Designing a nanobody against a GrpB family protein from Staphylococcaceae

Target, the GrpB family protein: MEITEHTIFIYQFDHPEIYRHLVVRDYLLEHSEEVKSYSGFKEMLASKYDETREYSKAKKDFVSKLEQRAIEYFSNEMI

Starting nanobody, numbered sequentially along the chain: DVQLQASGGGSVQAGGSLRLSCVASQNISSFYSVGWYRQVPGSQRERVALILLQRIFYAGSVEGRFTISRDNAKNSIYLQMNNLKPEDSAVYYCRARSGRLYWGQGTQVTVSS

Predicted complex (target, then binder):
């Protein structure tokens, strides 16, 4: 089966940040290895960075990639 | 627990249009994934259209003919079906996800040649 993707702005789509949070939460509930990876990443950051700015930037980058994997997972879910 | 009620099915001649509606029993603003699926007896249920966050996906067989939309104020999910073909005949199910995955009961679409 061929699936096509369209990226559009959804009129009256409220609070997209809430939806991203929920997608990541549900993804992690189904992928325990991602939970371990995220926990290990946070521990590594806490031991490595003294600066709040550097810590926040590294965490933002990691979380952004995690969000992308979650979106890709659910976009390919057949049922 | 959320209940989804699909409606709008019926019989139509090829080339015709139908609009399916799916009404949720509670607010759907937290549902990050909503979609329409269809099933022909003896086959697996297949995805027809999906809204995931800000992205929309269609099966290739319905591209350009079907449009999925949602109206959070009305707790409703829609499928506009234009230029219908006999191959579109199936039971159509709405689906929504926010943590749990919820399915509506089906609504029959029958397209006559």
């Amino acid at each position: 089966m061929e699936i096509t993707e369209h990226t559009i702005f959804i009129y009256q789509f409220d609070h997209p940040e809430i939806y991203r949070h929920l997608v990541v939460r549900d993804y992690l509930l189904e992928h325990s290895e991602e939970v371990k990876s995220y926990s290990g990443f946070k521990e590594m950051l806490a031991s490595k960075y003294d600066e709040t700015r550097e810590y926040s930037k590294a965490k933002k980058d990691f979380v952004s990639k995690l969000e992308q994997r979650a979106i890709e997972y659910f976009s390919n879910e057949m049922i | 627990d959320v209940q989804l009620q699909a409606s709008g099915g019926g019989s139509v001649q090829a080339g015709g249009s139908l609009r399916l509606s799916c009404v949720a029993s509670q607010n759907i603003s937290s549902f990050y994934s909503v979609g329409w699926y269809r099933q022909v007896p003896g086959s697996q249920r297949e995805r027809v259209a999906l809204i995931l966050l800000q992205r929309i996906f269609y099966a290739g067989s319905v591209e350009g003919r079907f449009t999925i939309s949602r109206d959070n104020a009305k707790n409703s999910i829609y499928l506009q079906m234009n230029n219908l073909k006999p191959e579109d005949s199936a039971v159509y199910y709405c689906r929504a996800r926010s943590g749990r995955l919820y399915w509506g009961q089906g609504t029959q679409v029958t397209v006559s040649s």

All structures and binding effects described here are predicted by computation, not measured in a laboratory.

1. The starting nanobody is the first incumbent, the design against which a mutant is judged. Y58L/G99A/L101F changes one CDR2 residue and two in CDR3, none with known contacts, since the starting design cannot be placed reliably on the target. The mutant underperforms in silico. Its placement is just as uncertain, so no contact explains the decline.

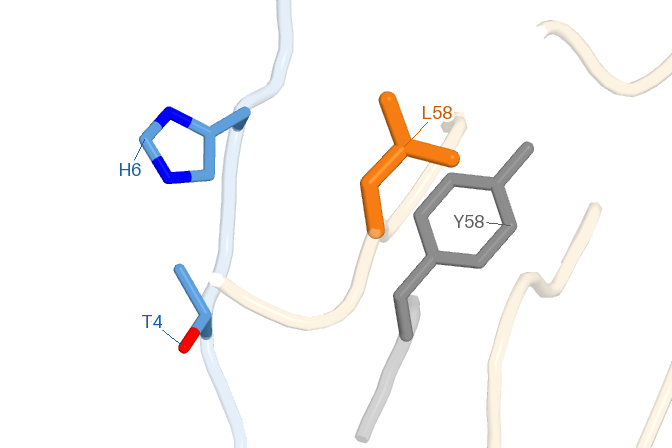
Y58L near target T4 and H6, with the old side chain in gray, the new one in orange and target residues in blue. Only one of the repeated predictions is pictured each time, with dashes for its possible hydrogen bonds; some don't hold up in repeat predictions, and the text doesn't count them.

2. Q54E swaps an amide for a similarly sized acid in CDR2, where the glutamine has no established partner. Predicted binding is about the same. The added charge alone does not produce a well-defined complex.

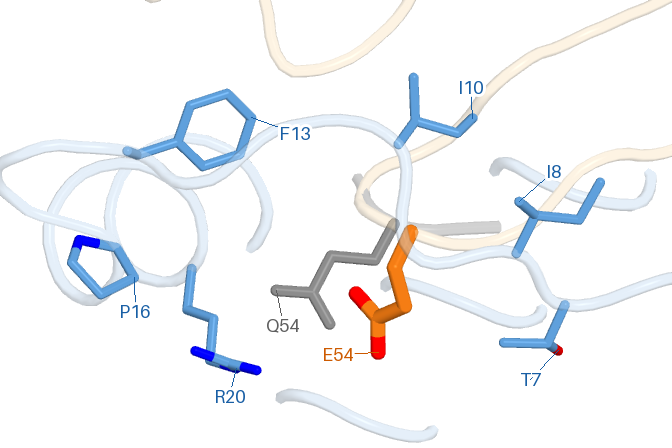
Q54E with target T7, I8, I10, F13, P16 and R20.

3. S29Y/Y32E adds an aromatic ring at one CDR1 position and trades a ring for an acid at another. Neither original residue has dependable contacts. The pair is expected to hurt. With the binding mode still unresolved, the cause remains open.

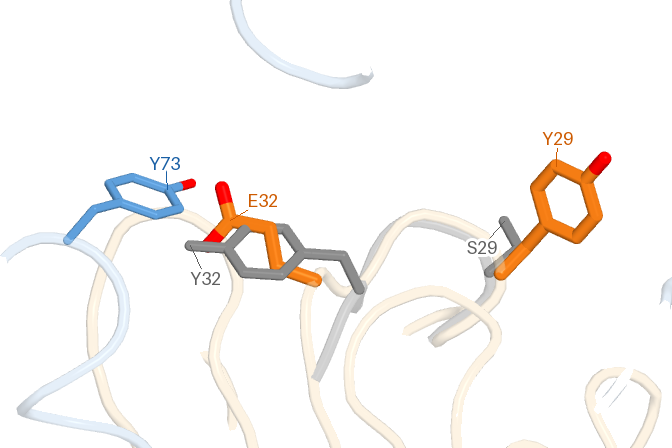
Y32E and S29Y with target Y73, the old binder superimposed on the new pose.

4. Q54E/F57Y/R97K makes conservative changes in CDR2 and CDR3, again at residues with no known partners. This mutant outperforms the start in silico and becomes the incumbent, carrying all three substitutions forward. A credible pose appears: binder E54 forms a salt bridge with target R20, binder Y57 rests against target S75, and binder K97 pairs with target E77. Complementary charges may help orient the nanobody, but Q54E achieves nothing alone, so the gain apparently requires at least one of the other changes.

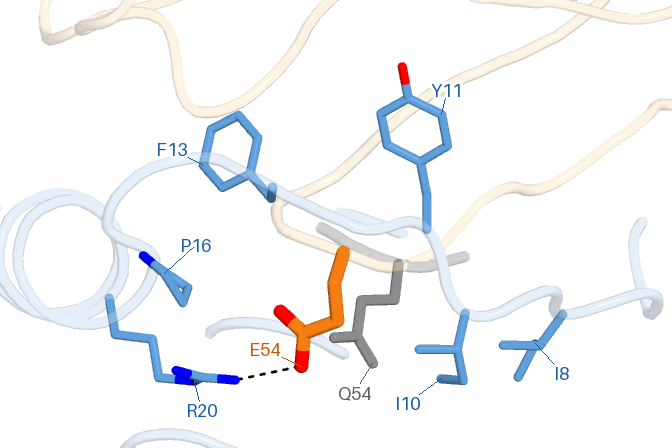
Q54E with target I8, I10, Y11, F13, P16 and R20.

5. L53F/E54D alters neighboring CDR2 residues. The leucine lies against Y19, R20 and V23 of one target helix and I71 of another, while the glutamate pairs with target R20. The modelled interaction is essentially unchanged. F53 gains target P16 but gives up V23. The shorter D54 loses the salt bridge, instead touching target F13 and making a backbone-to-backbone hydrogen bond with target Y11. These gains and losses may cancel.

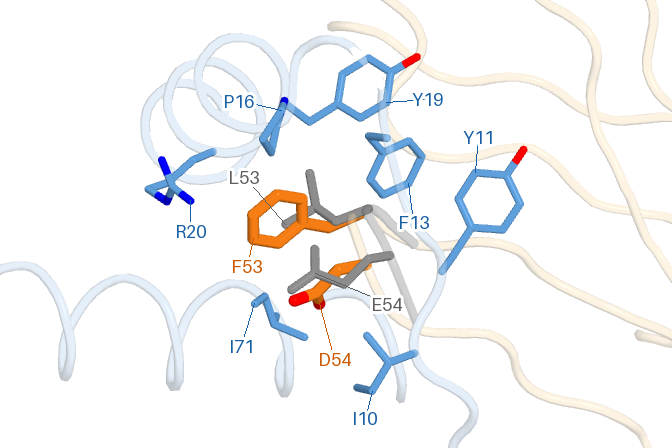
L53F and E54D among target I10, Y11, F13, P16, Y19, R20 and I71.

6. E54M/K97I puts hydrophobic side chains in place of the residues that pair with target R20 and E77. Predicted binding is weaker, and the pose is no longer reliable. Neither replacement can form a salt bridge, so removing both charges together may cost the nanobody its orientation, although their separate effects are unknown.

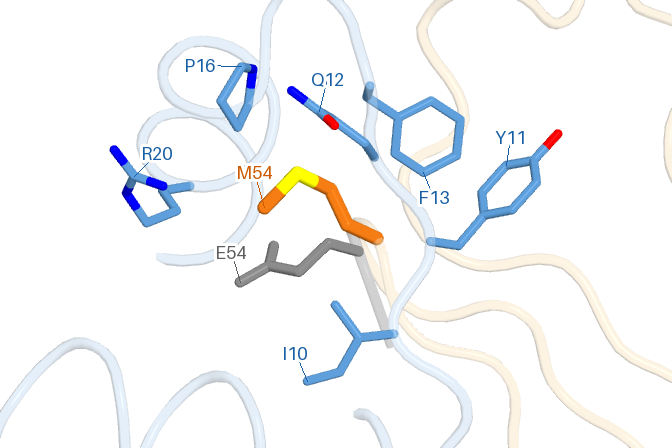
E54M with target I10, Y11, Q12, F13, P16 and R20.

7. F31Y/Y32F/E54G spans CDR1 and CDR2. Binder F31 only grazes target Y19, whereas Y32 lies along target Y19, L22, V23 and D26 and hydrogen-bonds to D26; E54 pairs with target R20. The combination underperforms in silico and leaves no well-defined complex. Phenylalanine lacks the hydroxyl that probably bonds to the aspartate, and glycine removes a charge while loosening the loop. Either could contribute, as could the new hydroxyl at position 31.

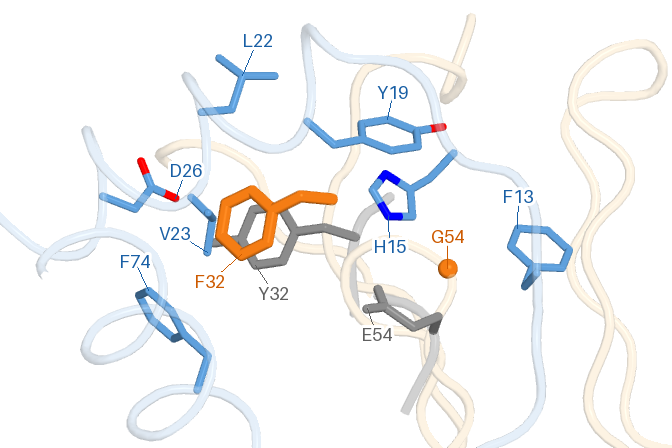
Y32F and E54G with target F13, H15, Y19, L22, V23, D26 and F74.

8. Y57L replaces the CDR2 ring that rests on target S75 with an aliphatic side chain. It is expected neither to help nor to hurt. Leucine keeps that contact, while binder R55 gains a salt bridge with target E72 and binder L53 loses its contact with target R20. Position 57 seems not to need a ring.

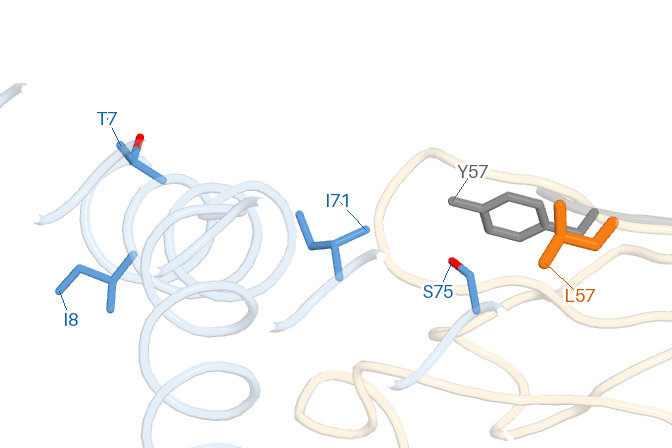
Y57L with target T7, I8, I71 and S75.

9. E54Q restores the original glutamine in place of the acid paired with target R20. Predicted binding holds steady. Q54 merely brushes target F9, I10, Y11 and P16, so the salt bridge looks dispensable. This suggests that F57Y, R97K or both account for the gain in mutant 4. The incumbent keeps E54.

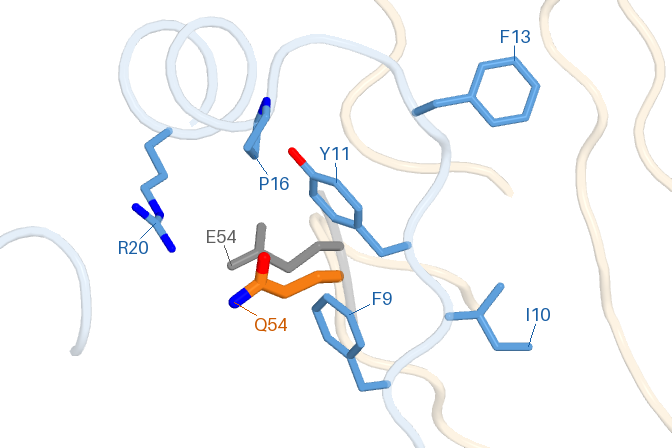
E54Q with target F9, I10, Y11, F13, P16 and R20.

10. S29P places proline at a CDR1 position whose backbone hydrogen-bonds to target Y19. The mutant performs on a par with the incumbent in silico. The bond survives, presumably through the carbonyl oxygen, since proline has no backbone NH to donate. Main-chain contacts can tolerate quite different side chains.

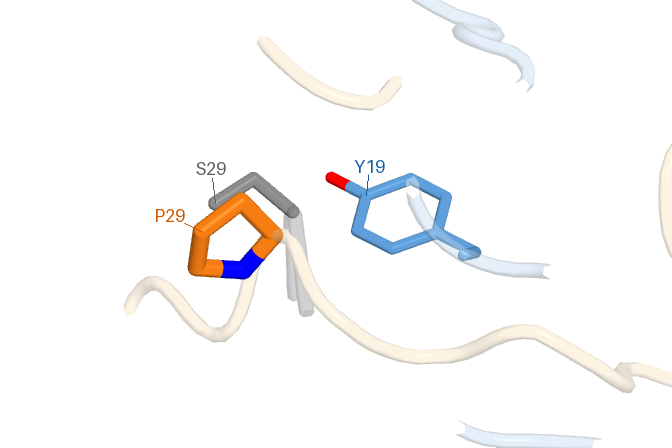
S29P beside target Y19.

11. Y32G/L53F/R55E changes the tyrosine lying along the target helix from Y19 to D26, the leucine between target Y19 and I71, and an arginine that leans on target I71. The modelled interaction gets weaker, and the nanobody can no longer be placed with confidence. Because L53F is tolerated in mutant 5, suspicion falls more on the lost ring at 32 or the charge reversal at 55, though neither is isolated.

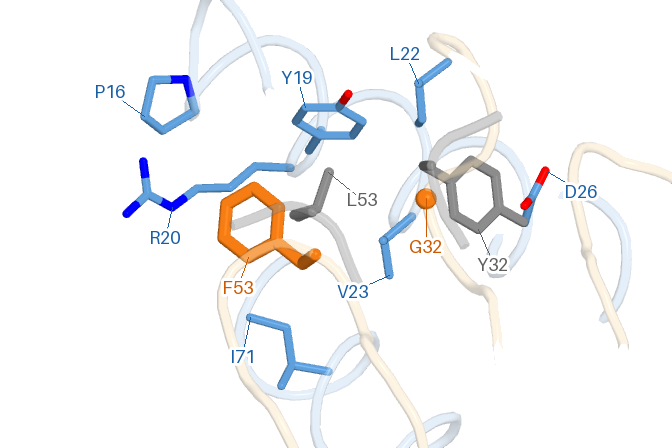
L53F and Y32G with target P16, Y19, R20, L22, V23, D26 and I71.

12. A59Q lengthens a CDR2 residue that has no lasting contact with the target. Predicted binding hardly moves. Glutamine finds no consistent partner either, as befits a position outside the main interface.

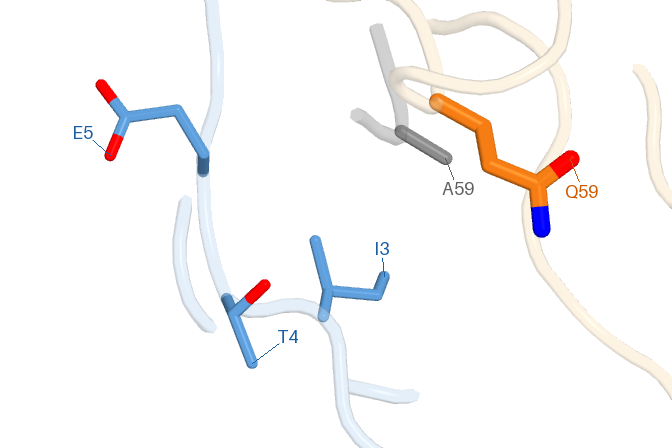
A59Q near target I3, T4 and E5.

13. A59L gives the same unengaged alanine a larger hydrophobic side chain. Again the modelled interaction stays level. Leucine skims target E2, I3 and T4 at the N-terminus, probably burying too little surface to matter.

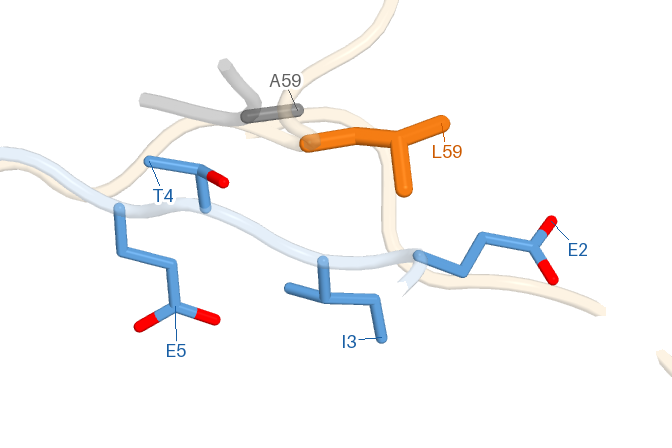
A59L near target E2, I3, T4 and E5.

14. I28L exchanges one isomer for another in CDR1, where the isoleucine makes no persistent contact with the target. Predicted binding is much stronger, and L28 joins the incumbent. The leucine only brushes target Y19, which cannot explain so large a gain. One possibility is that moving the branch away from the backbone lets CDR1 adopt a shape that better presents binder S29 and Y32.

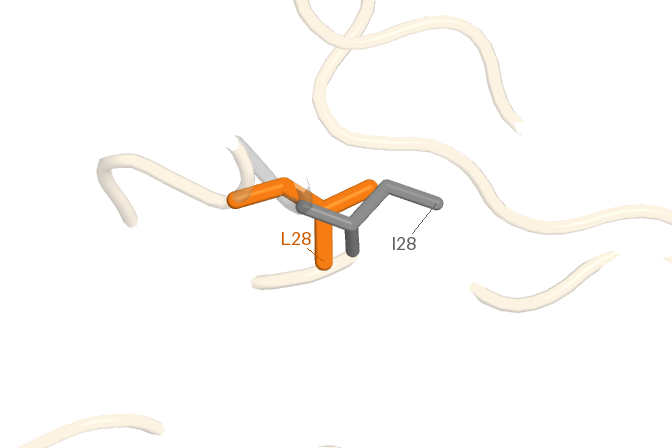
I28L, with no target residue close enough to be drawn.

15. L53G removes the CDR2 side chain that sits against target Y19, R20, V23 and I71. This is expected to hurt badly. The nanobody shifts, and glycine retains only a faint contact with target Y19. Since phenylalanine is tolerated here in mutant 5, the likely requirement is nonpolar bulk between the two helices, though glycine's flexibility may add to the loss.

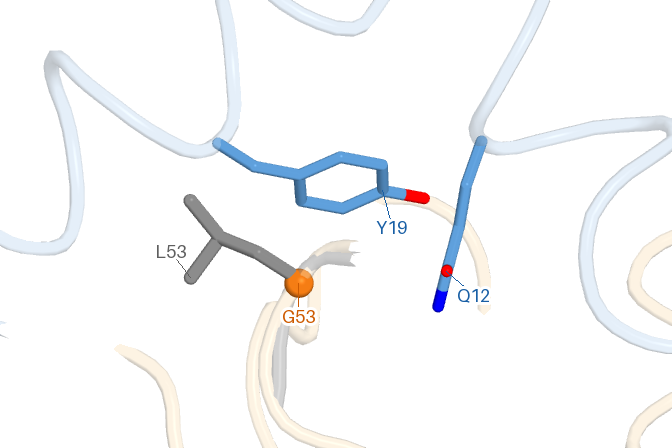
L53G with target Q12 and Y19, the old binder superimposed on the new pose.

16. L28S/S30D changes two lightly engaged CDR1 residues: the leucine grazes target Y19, and the serine grazes target Y19 and L22. The mutant underperforms by a wide margin in silico. The pose moves, with S28 out of regular contact and D30 still skimming the same residues. A small polar residue at 28 may fail to support the loop, or an acid at 30 may suit its largely nonpolar surroundings poorly.

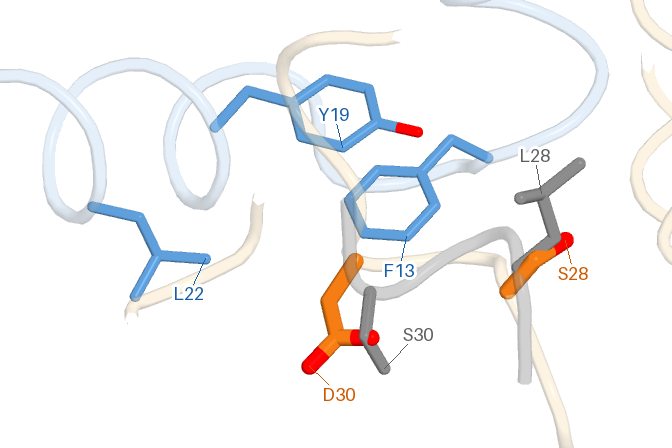
S30D and L28S with target F13, Y19 and L22, the old binder superimposed on the new pose.

17. L28I/L52I/Y57F makes three conservative swaps. Binder L28 brushes target Y19, L52 in CDR2 nestles against target I71, F74 and S75, and Y57 rests on target S75. The modelled interaction gets far weaker. Yet all three positions keep their partners, F57 adds target I8 and I71, and binder R55 gains a hydrogen bond to target Q68. Elsewhere, target I79 loses its packing against binder Y37 and its backbone hydrogen bond with binder R95. Undoing the favorable I28L could account for much of the decline, although the other swaps may contribute.

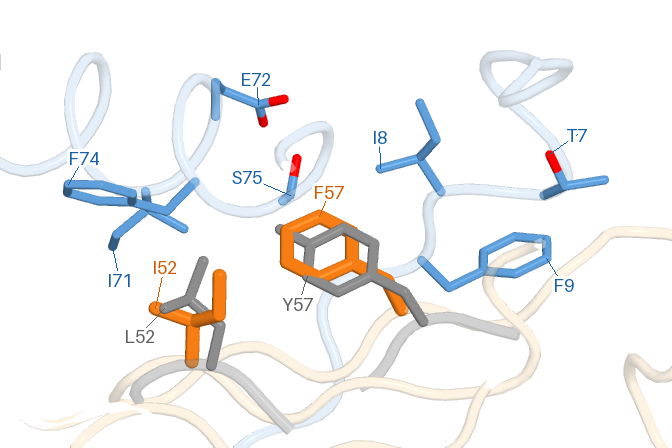
L52I and Y57F with target T7, I8, F9, I71, E72, F74 and S75.

18. L53V/L101A shortens two leucines, one against target Y19, R20, V23 and I71, the other in CDR3 with no stable target contact. The mutant outperforms the incumbent in silico, and both substitutions are kept. Valine preserves the leucine's contacts, and A101 remains unengaged. Binder N72 gains a hydrogen bond to target Y19, while binder R95 loses its bond to the backbone of target I79. A compact hydrophobic residue at 53 may allow a closer fit, but an indirect effect of L101A cannot be excluded.

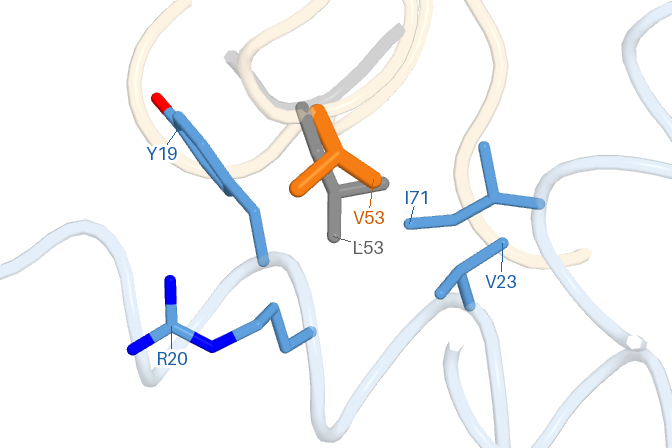
L53V with target Y19, R20, V23 and I71, the old binder superimposed on the new pose.

19. L52T puts a smaller, hydroxyl-bearing side chain in place of the leucine against target I71, F74 and S75. Predicted binding is far weaker, and no trustworthy pose remains. Threonine probably covers this mostly hydrophobic patch poorly and brings a polar group into it. Isoleucine keeps these contacts in mutant 17, consistent with a need for nonpolar bulk, though its own effect on predicted binding is unknown.

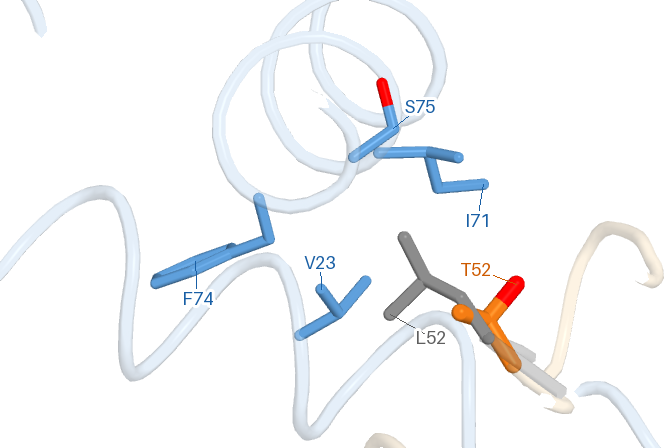
L52T with target V23, I71, F74 and S75, the mutant superimposed on the earlier design's pose.

The best design overall is mutant 18, which differs from the start by I28L/L53V/Q54E/F57Y/R97K/L101A. Its predicted binding is far stronger than the start's, and its modelled interface is well defined.

Final nanobody: DVQLQASGGGSVQAGGSLRLSCVASQNLSSFYSVGWYRQVPGSQRERVALILVERIYYAGSVEGRFTISRDNAKNSIYLQMNNLKPEDSAVYYCRAKSGRAYWGQGTQVTVSS

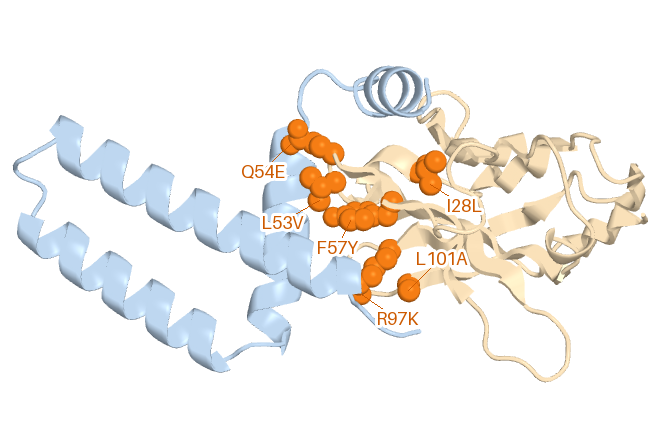
The whole final complex, with the target in pale blue, the binder in pale orange and side chains that differ from the start as orange spheres.

For this target, the predictions favor hydrophobic coverage of two helices, one bearing Y19, R20, L22 and V23, the other I71, F74 and S75. Binder position 52 does best with leucine against the second helix, and position 53 needs a nonpolar side chain spanning both, with valine in the best design. Threonine at 52 and glycine at 53 are the clearest things to avoid. Leucine is strongly favored over isoleucine at binder position 28, despite little direct contact. Binder Y32 supplies a ring for the first helix and a hydrogen bond to target D26; every mutant that replaces it underperforms in silico, though always alongside other substitutions.

Polar and framework contacts complete the modelled interface. Target Y19 hydrogen-bonds with binder R70, N72 and the backbone of S29, and target D26 with the backbone of binder G99. The backbone of target S75 bonds to binder R47, and target I79 lies against binder Y37, R95 and W103. In the final model, binder R95 pairs with target E77, while K97 rests on target F74. The salt bridge from binder E54 to target R20 appears optional, but making positions 54 and 97 hydrophobic together is disfavored. The predictions leave more freedom at binder position 29, which accepts proline, at 57, which accepts leucine, and at 59, where neither glutamine nor leucine makes an appreciable difference.